The target is a response regulator receiver domain-containing protein from the Sphingobacteriaceae, shown here by a sequence that may be just one of its domains. The binding site combines a helical face, running from Arg11 to Leu23, with neighbouring loops and the segment from Pro110 to Thr114. These numbers refer to the two chains below.

Target: MEIAIFENEFRAIKTSFDGFNLLYFDNKLEYKVFPSSQDFGDLKNLSDYAYVIIDIDLSIKSTLDGFQLLEEMKRLELDSMKIMILTGHIAIKDRLKALNLPDYPIIPKPISLTKIKDAFDFYGLSL

Starting binder: SIPRPGESPEEFAERRRRNKMRQPSVFLGEAQEALAASEPGETSLRAQLEGLIAETEAMLAEAAQ

This is the structural model for those sequences.
């Protein structure tokens, strides 16, 4: 099962995802990590992924920031995918509502195994 | 990450160390709890958890310099 992760500092969070994968997904998750929106290429291909995880705080080196990435996915009719948001900020839900986006589950930083599990549980954890 | 206005080099270095240690420290506690809760017969699971713990401890040691 492939998941797309937009995160420019994945090394800092990798062990939390590895622990989650081991304990709850039998190591069957295959994460594809994209440090920037342009590293992914054609965003229409996101439809091939079971989950999309977006660090809303993508670096200045990213063509689209996290909210711009979500808006582009909405334009491409991908906003109904199983999207999760990584963030260190509190007001994300208000911003999602203002942009007329779904109330995606939030994984607050510092992330943890429990916080990752809670976000996957929102979509019904399944292999 | 850059120094804040009025932040000394030592204060900046300490803040960077704390930030680098925050996420690995959370995971380390969770992984140790999962290992303690595991059954002795789950040898593959336990070995993999021990590997992740060791990797996380190495990250914390690197961050502390």
């Amino acid at each position: 099962m492939e998941i797309a992760i937009f995160e420019n500092e994945f090394r800092a969070i990798k062990t939390s995802f590895d622990g989650f994968n081991l304990l709850y997904f039998d190591n069957k998750l295959e994460y594809k990590v994209f440090p920037s929106s342009q590293d992914f290429g054609d965003l229409k291909n996101l439809s091939d992924y079971a989950y999309v995880i977006i660090d809303i705080d993508l670096s200045i080196k990213s063509t689209l920031d996290g909210f711009q990435l979500l808006e582009e996915m909405k334009r491409l009719e991908l906003d109904s995918m199983k999207i999760m948001i990584l963030t260190g900020h509190i007001a994300i839900k208000d911003r999602l509502k203002a942009l007329n986006l779904p109330d995606y589950p939030i994984i607050p930083k510092p992330i943890s195994l429990t916080k990752i599990k809670d976000a996957f549980d929102f979509y019904g954890l399944s292999l | 990450s850059i120094p804040r206005p009025g932040e000394s080099p030592e204060e900046f270095a300490e803040r960077r160390r704390r930030n680098k240690m925050r996420q690995p420290s959370v995971f380390l506690g969770e992984a140790q709890e999962a290992l303690a809760a595991s059954e002795p017969g789950e040898t593959s699971l336990r070995a993999q958890l021990e590997g992740l713990i060791a990797e996380t401890e190495a990250m914390l040691a690197e961050a502390a310099q």

The binder is a 65-residue miniprotein that meets the site with two helices. The first presents Arg22, Gln23, Val26, Phe27, Glu30 and Ala34, and the second presents Leu45, Gln48, Leu49, Leu52, Glu55 and Met59. Each round makes substitutions in the best design so far, called the parent sequence. All structures and changes in binding described here are predictions, not measurements.

## Round 1: K20Y and E39P

Together, K20Y and E39P likely make the binder looser than the parent sequence. In the binder's first helix, Lys20 has no steady contact, whereas Tyr20 hydrogen-bonds to target Arg11 and rests against Ala12. Binder loop position 39 stays clear of the target, but binder Ala34 loses touch with target Leu23. Proline restricts the backbone, so it may disturb the loop between the helices. The pair is discarded.

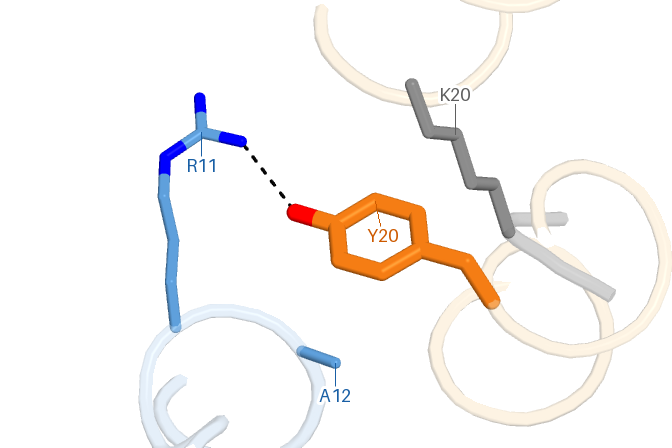
K20Y beside target Arg11 and Ala12, with the old side chain gray, the new one orange and target residues blue. Throughout, dashed lines are the polar contacts of just the one model drawn; only those that persist from model to model count as bonds in the text.

## Round 2: K20Y and A34L

With K20Y and A34L, the binder is predicted to grip the target about the same. Tyr20 now lies against target Glu9 and Ala12, while the larger Leu34 only grazes target Leu23 and Leu113. Binder Glu55 and Thr56 gain polar contacts, but binder Leu49 leaves target Leu23. Gains and losses may cancel, and the parent sequence stands.

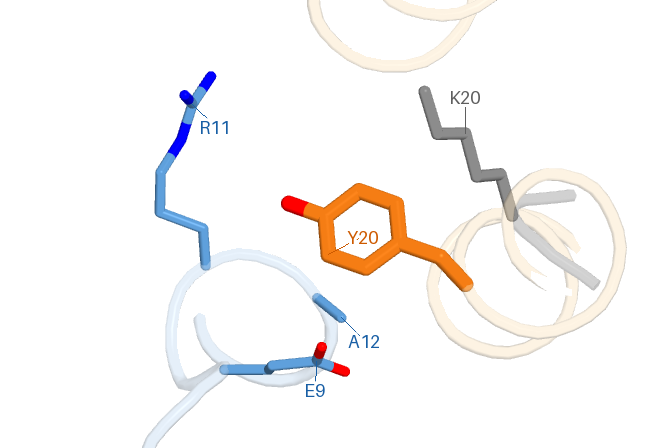
K20Y with target Glu9, Arg11 and Ala12.

## Round 3: Q23R and F27Y

For the Q23R and F27Y variant, the predicted strength of binding shrinks sharply, and no reliable bound arrangement emerges. In the parent, binder Gln23 hydrogen-bonds to the backbone of target Ile111, and binder Phe27 covers target Thr15, Ser16, Gly19 and Leu113. A longer, charged arginine or an added hydroxyl could upset these fits. Neither substitution is kept.

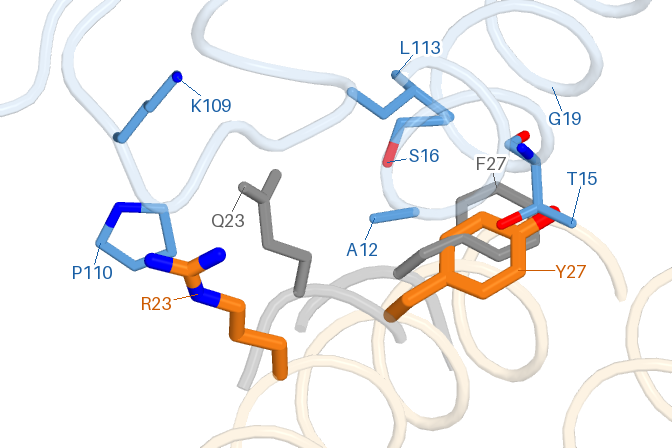
F27Y and Q23R laid onto the parent's pose, near target Thr15, Ser16, Gly19, Pro110 and Leu113.

## Round 4: F27N and E30L

Provided F27N and E30L are present, the binder's hold is expected to loosen greatly, with no dependable placement on the target. Asparagine lacks the broad nonpolar face of Phe27. Leucine cannot make the hydrogen bonds from binder Glu30 to the backbone of target Leu113 and Thr114 and to the Thr114 side chain. Either loss could explain the result, and both substitutions are dropped.

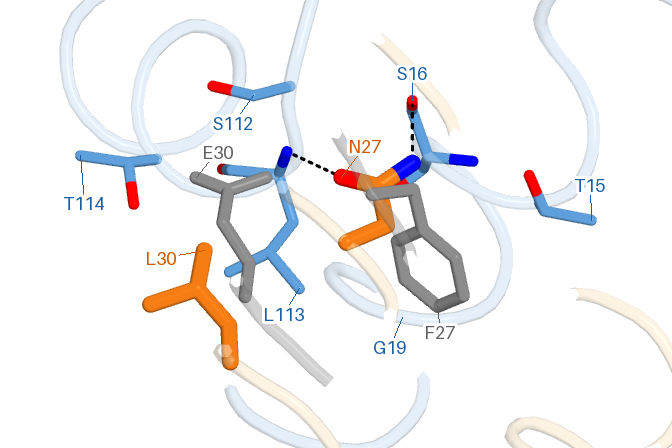
F27N and E30L with target Thr15, Ser16, Gly19, Ser112, Leu113 and Thr114.

## Round 5: K20Y and R22E

When K20Y and R22E are introduced into the parent sequence, predicted binding improves. Tyr20 meets target Ala12, and binder Glu22 leans on target Pro110 as arginine did. Binder Ser1 gains a hydrogen bond, and Arg15 a salt bridge, to target Glu9, although binder Arg18 approaches the like-charged target Lys109.

Less positive charge may suit a helix that passes this lysine. Tyr20 brought no net gain with its earlier partners, which points to a role for Glu22, but neither is tested alone. Both enter the parent sequence.

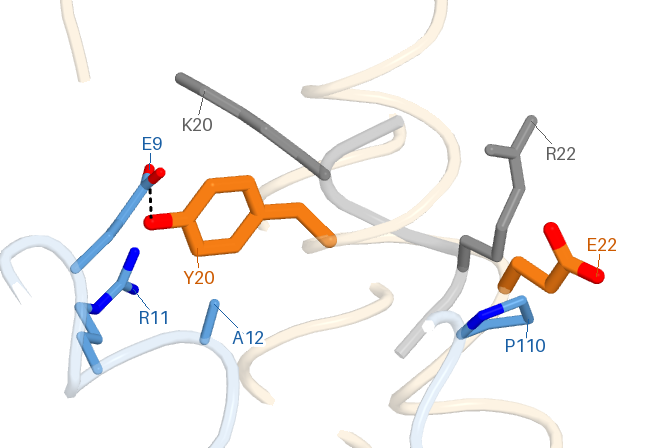
K20Y and R22E with target Glu9, Arg11, Ala12 and Pro110.

## Round 6: Q23Y and V26H

Q23Y with V26H likely makes a much looser binder than the parent sequence. In this parent, binder Gln23 hydrogen-bonds to the backbone of target Ala12 and Ile111. Tyr23 loses both bonds and touches only target Pro110, while binder His26, like valine, merely brushes target Ser112. The lost amide, well suited to pairing with backbone groups, is a plausible cause. The pair is set aside.

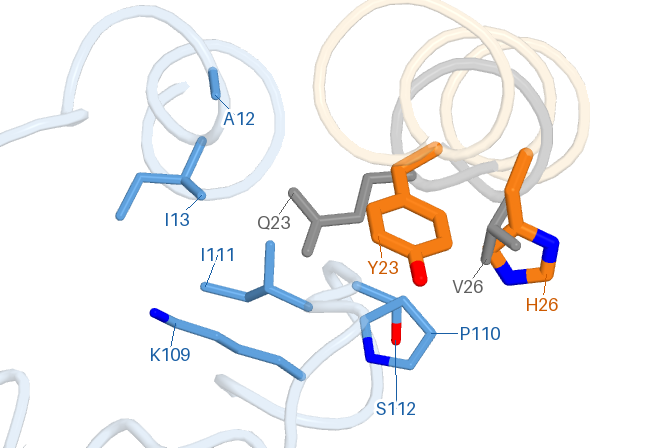
Q23Y and V26H with target Ala12, Ile13 and Lys109 to Ser112.

## Round 7: V26H and A34W

With V26H and A34W, the modelled binder grips the target far worse. His26 sits more fully against target Ser112, and Trp34 keeps alanine's contact with target Leu23. Binder Arg16 gains a salt bridge to target Glu9 as binder Asn19 loses its hydrogen bond there. These contacts do not explain so large a drop, though the bulkier rings may fit poorly. The parent sequence is unchanged.

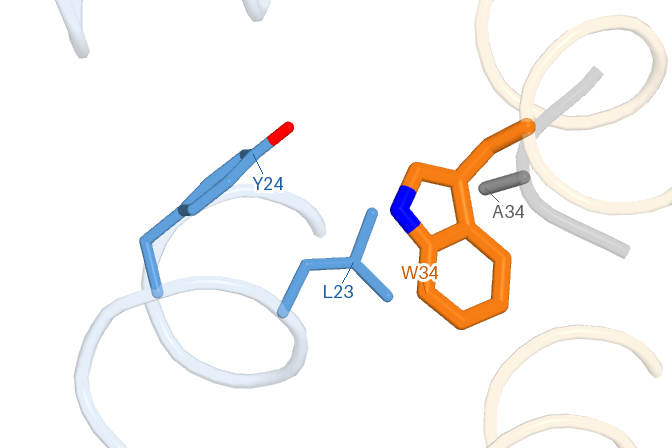
A34W beside target Leu23 and Tyr24.

## Round 8: F27M and L52Q

For the F27M and L52Q variant, computed binding strength falls steeply, and the binder's position becomes uncertain. Methionine is nonpolar but lacks the flat, rigid ring of Phe27. On the second helix, glutamine puts a polar group where Leu52 lay against target Asp18. Both helices are altered at once, so the cause is unresolved. Neither change survives.

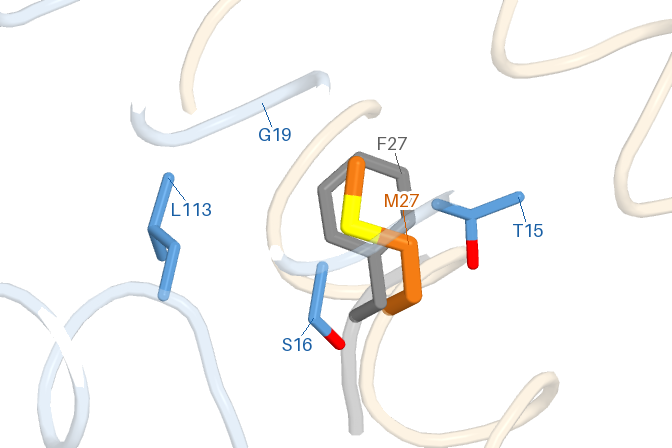
F27M with target Thr15, Ser16, Gly19 and Leu113.

## Round 9: P24L and E50R

Provided P24L and E50R are present, the binder's predicted hold tightens. Leu24 lightly touches target Ala12 and Thr15, where proline had no steady contact, and binder position 50 remains off the interface. Binder Tyr20 gains a hydrogen bond to target Arg11, Ser1 a backbone hydrogen bond to target Glu9, and Ile2 a contact with target Ile60. Binder Arg15 loses its salt bridge, and Arg18 moves away from target Lys109.

Leucine favors a helix more than proline does and may help seat this segment, though Arg50 could also contribute. Both are carried forward.

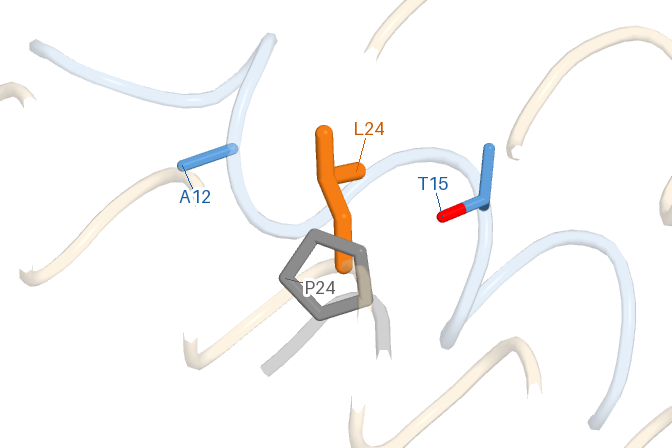
P24L beside target Ala12 and Thr15.

## Round 10: P3Q and F27Y

When P3Q and F27Y are introduced, predicted binding is greatly weakened. Binder loop position 3 makes no steady contact either way, and Tyr27 touches the same target residues as phenylalanine. Its hydroxyl may be hard to accommodate, which would also fit round 3. However, binder Ile2 loses target Ile60 and Ser1 loses a hydrogen bond to target Glu9, so a more flexible N-terminus may share the blame. The parent sequence is retained.

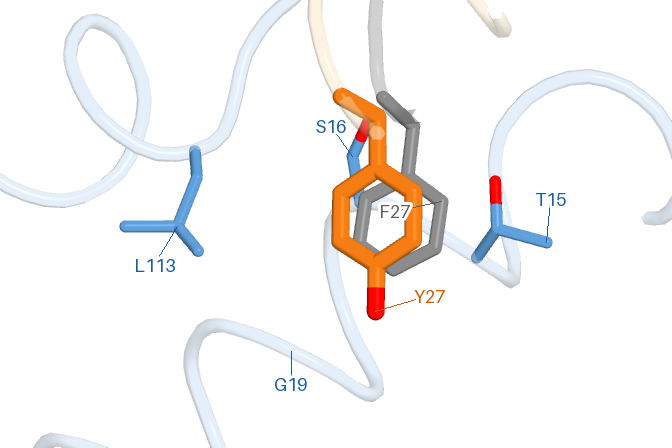
F27Y with target Thr15, Ser16, Gly19 and Leu113.

## Round 11: Y20K and E30G

Y20K and E30G likely leave a far looser binder, with no trustworthy model of the complex. Lysine replaces the ring that met target Arg11 and Ala12. Glycine removes the side chain that hydrogen-bonded to the backbone of target Leu113, and it tends to destabilize helices. Since the starting design docks with Lys20, losing Glu30 seems the larger problem. Both are rejected.

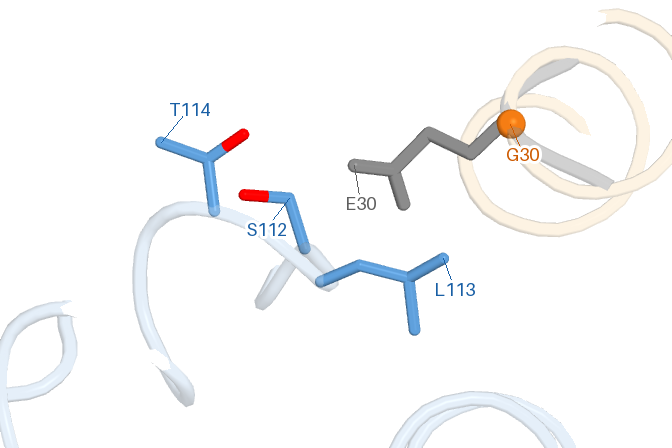
E30G laid onto the parent's pose, beside target Ser112, Leu113 and Thr114.

## Round 12: F27T and L49F

With F27T and L49F, the binder is expected to grip the target worse. Thr27 touches target Thr15 and hydrogen-bonds to Ser16, but no longer reaches Gly19 or Leu113. Binder Phe49 extends leucine's contact with target Leu22 to Gly19 and Leu23, while binder Gln48 loses its hydrogen bond to target Asn27. The new ring may partly replace the missing one, which would explain a milder decline than for other Phe27 replacements. The pair is not adopted.

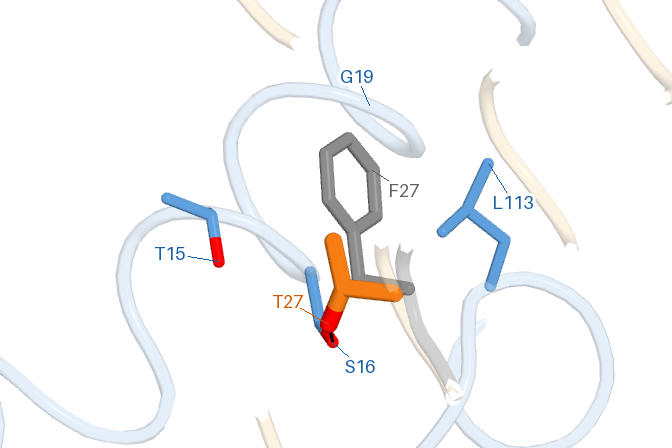
F27T with target Thr15, Ser16, Gly19 and Leu113.

## Round 13: S1R and L24F

For the S1R and L24F variant, the predicted strength of binding declines. Arg1 trades serine's hydrogen bonds to target Glu9 for a salt bridge, but also lies against target Lys109, where repulsion may offset the gain. Binder Phe24 rests on target Ala12, and Tyr20 shifts its hydrogen bond from target Arg11 to Glu9. Either substitution could be responsible, and neither is kept.

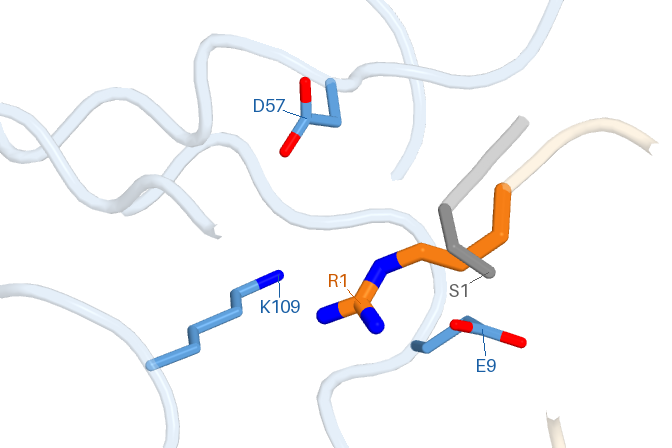
S1R with target Glu9, Asp57 and Lys109.

## Round 14: V26M and E30N

Provided V26M and E30N are present, the modelled hold loosens markedly, and no convincing docked structure is found. Methionine is longer than the valine that fits against target Pro110 and Ser112. Asparagine is shorter than Glu30 and uncharged, so it may fail to engage the backbone of target Leu113. The parent sequence stays as it is.

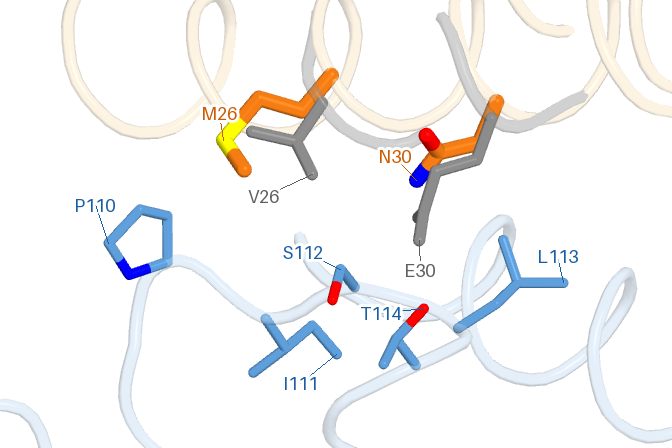
E30N and V26M with target Pro110 to Thr114.

## Round 15: F27Q and L45I

When F27Q and L45I are introduced, computed binding is severely weakened. Gln27 hydrogen-bonds to target Thr15, Ser16 and the Ala12 backbone, but gives up Gly19 and Leu113. Binder Ile45 only skims target Leu22, which leucine engaged, and Leu23. Binder Ala34 and Leu52 also lose contacts. Extra hydrogen bonds apparently cannot repay the lost nonpolar packing, and the pair is discarded.

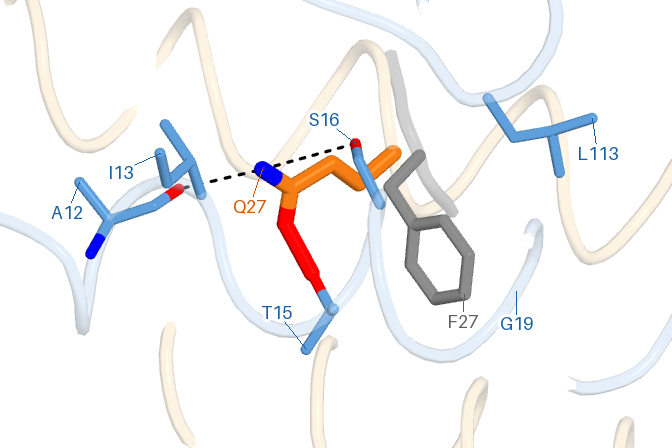
F27Q with target Ala12, Ile13, Thr15, Ser16, Gly19 and Leu113.

## Round 16: Y20I and L52F

Y20I and L52F likely make the binder much looser, leaving its placement unresolved. Isoleucine cannot form tyrosine's hydrogen bond to target Arg11, and phenylalanine may be too bulky where binder Leu52 meets target Asp18. Their effects cannot be separated, and neither is retained.

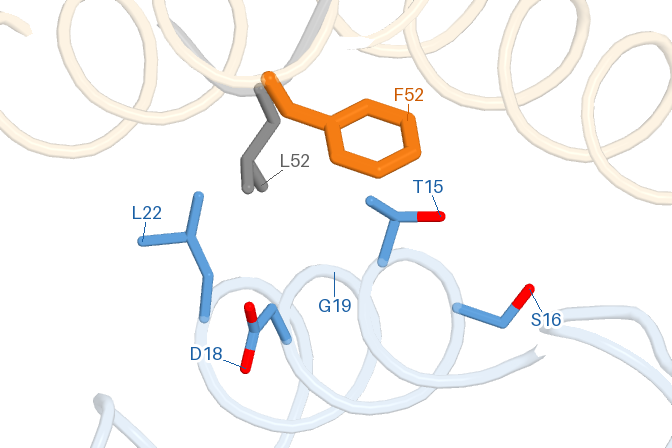
L52F laid onto the parent's pose, near target Thr15, Ser16, Asp18, Gly19 and Leu22.

## The final design

The best design comes from round 9 and carries K20Y, R22E, P24L and E50R. It is predicted to bind far better than the starting design, with a confidently modelled interface.

Final binder: SIPRPGESPEEFAERRRRNYMEQLSVFLGEAQEALAASEPGETSLRAQLRGLIAETEAMLAEAAQ

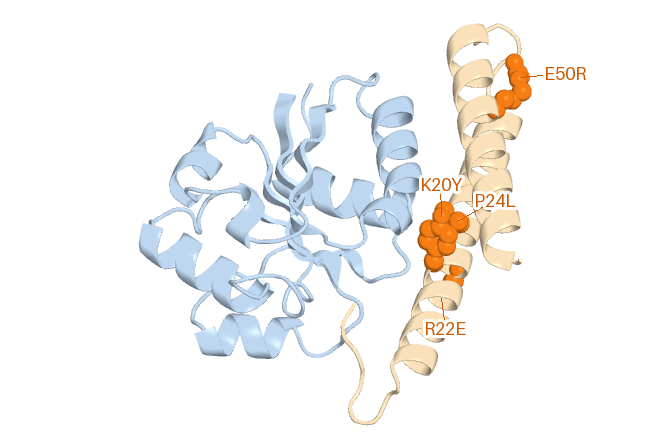
The final complex, with the target pale blue, the binder pale orange and side chains that differ from the start as orange spheres.

Because substitutions come in pairs, the preference at any one position is an inference. The predictions favor three anchors on the binder's first helix: an amide at Gln23 for the backbone of target Ile111, a plain aromatic ring at Phe27 over target Thr15, Ser16, Gly19 and Leu113, and a long carboxylate at Glu30 for the backbone of target Leu113. Every variant that replaces one of these fares worse.

Around them, the predictions favor compact Val26 against target Pro110 and Ser112, and small Ala34 against target Leu23, where leucine appears tolerated. On the second helix, they favor leucines at 45 and 49 against target Leu22 and at 52 against target Asp18. Tyr20 with Glu22, and Leu24 with Arg50, are favored as pairs.

The changes to avoid, by these predictions, are polar or flexible replacements for Phe27, loss of the backbone hydrogen bonds from Gln23 and Glu30, bulky rings at binder positions 26 and 52, tryptophan at 34, and probably added positive charge beside target Lys109.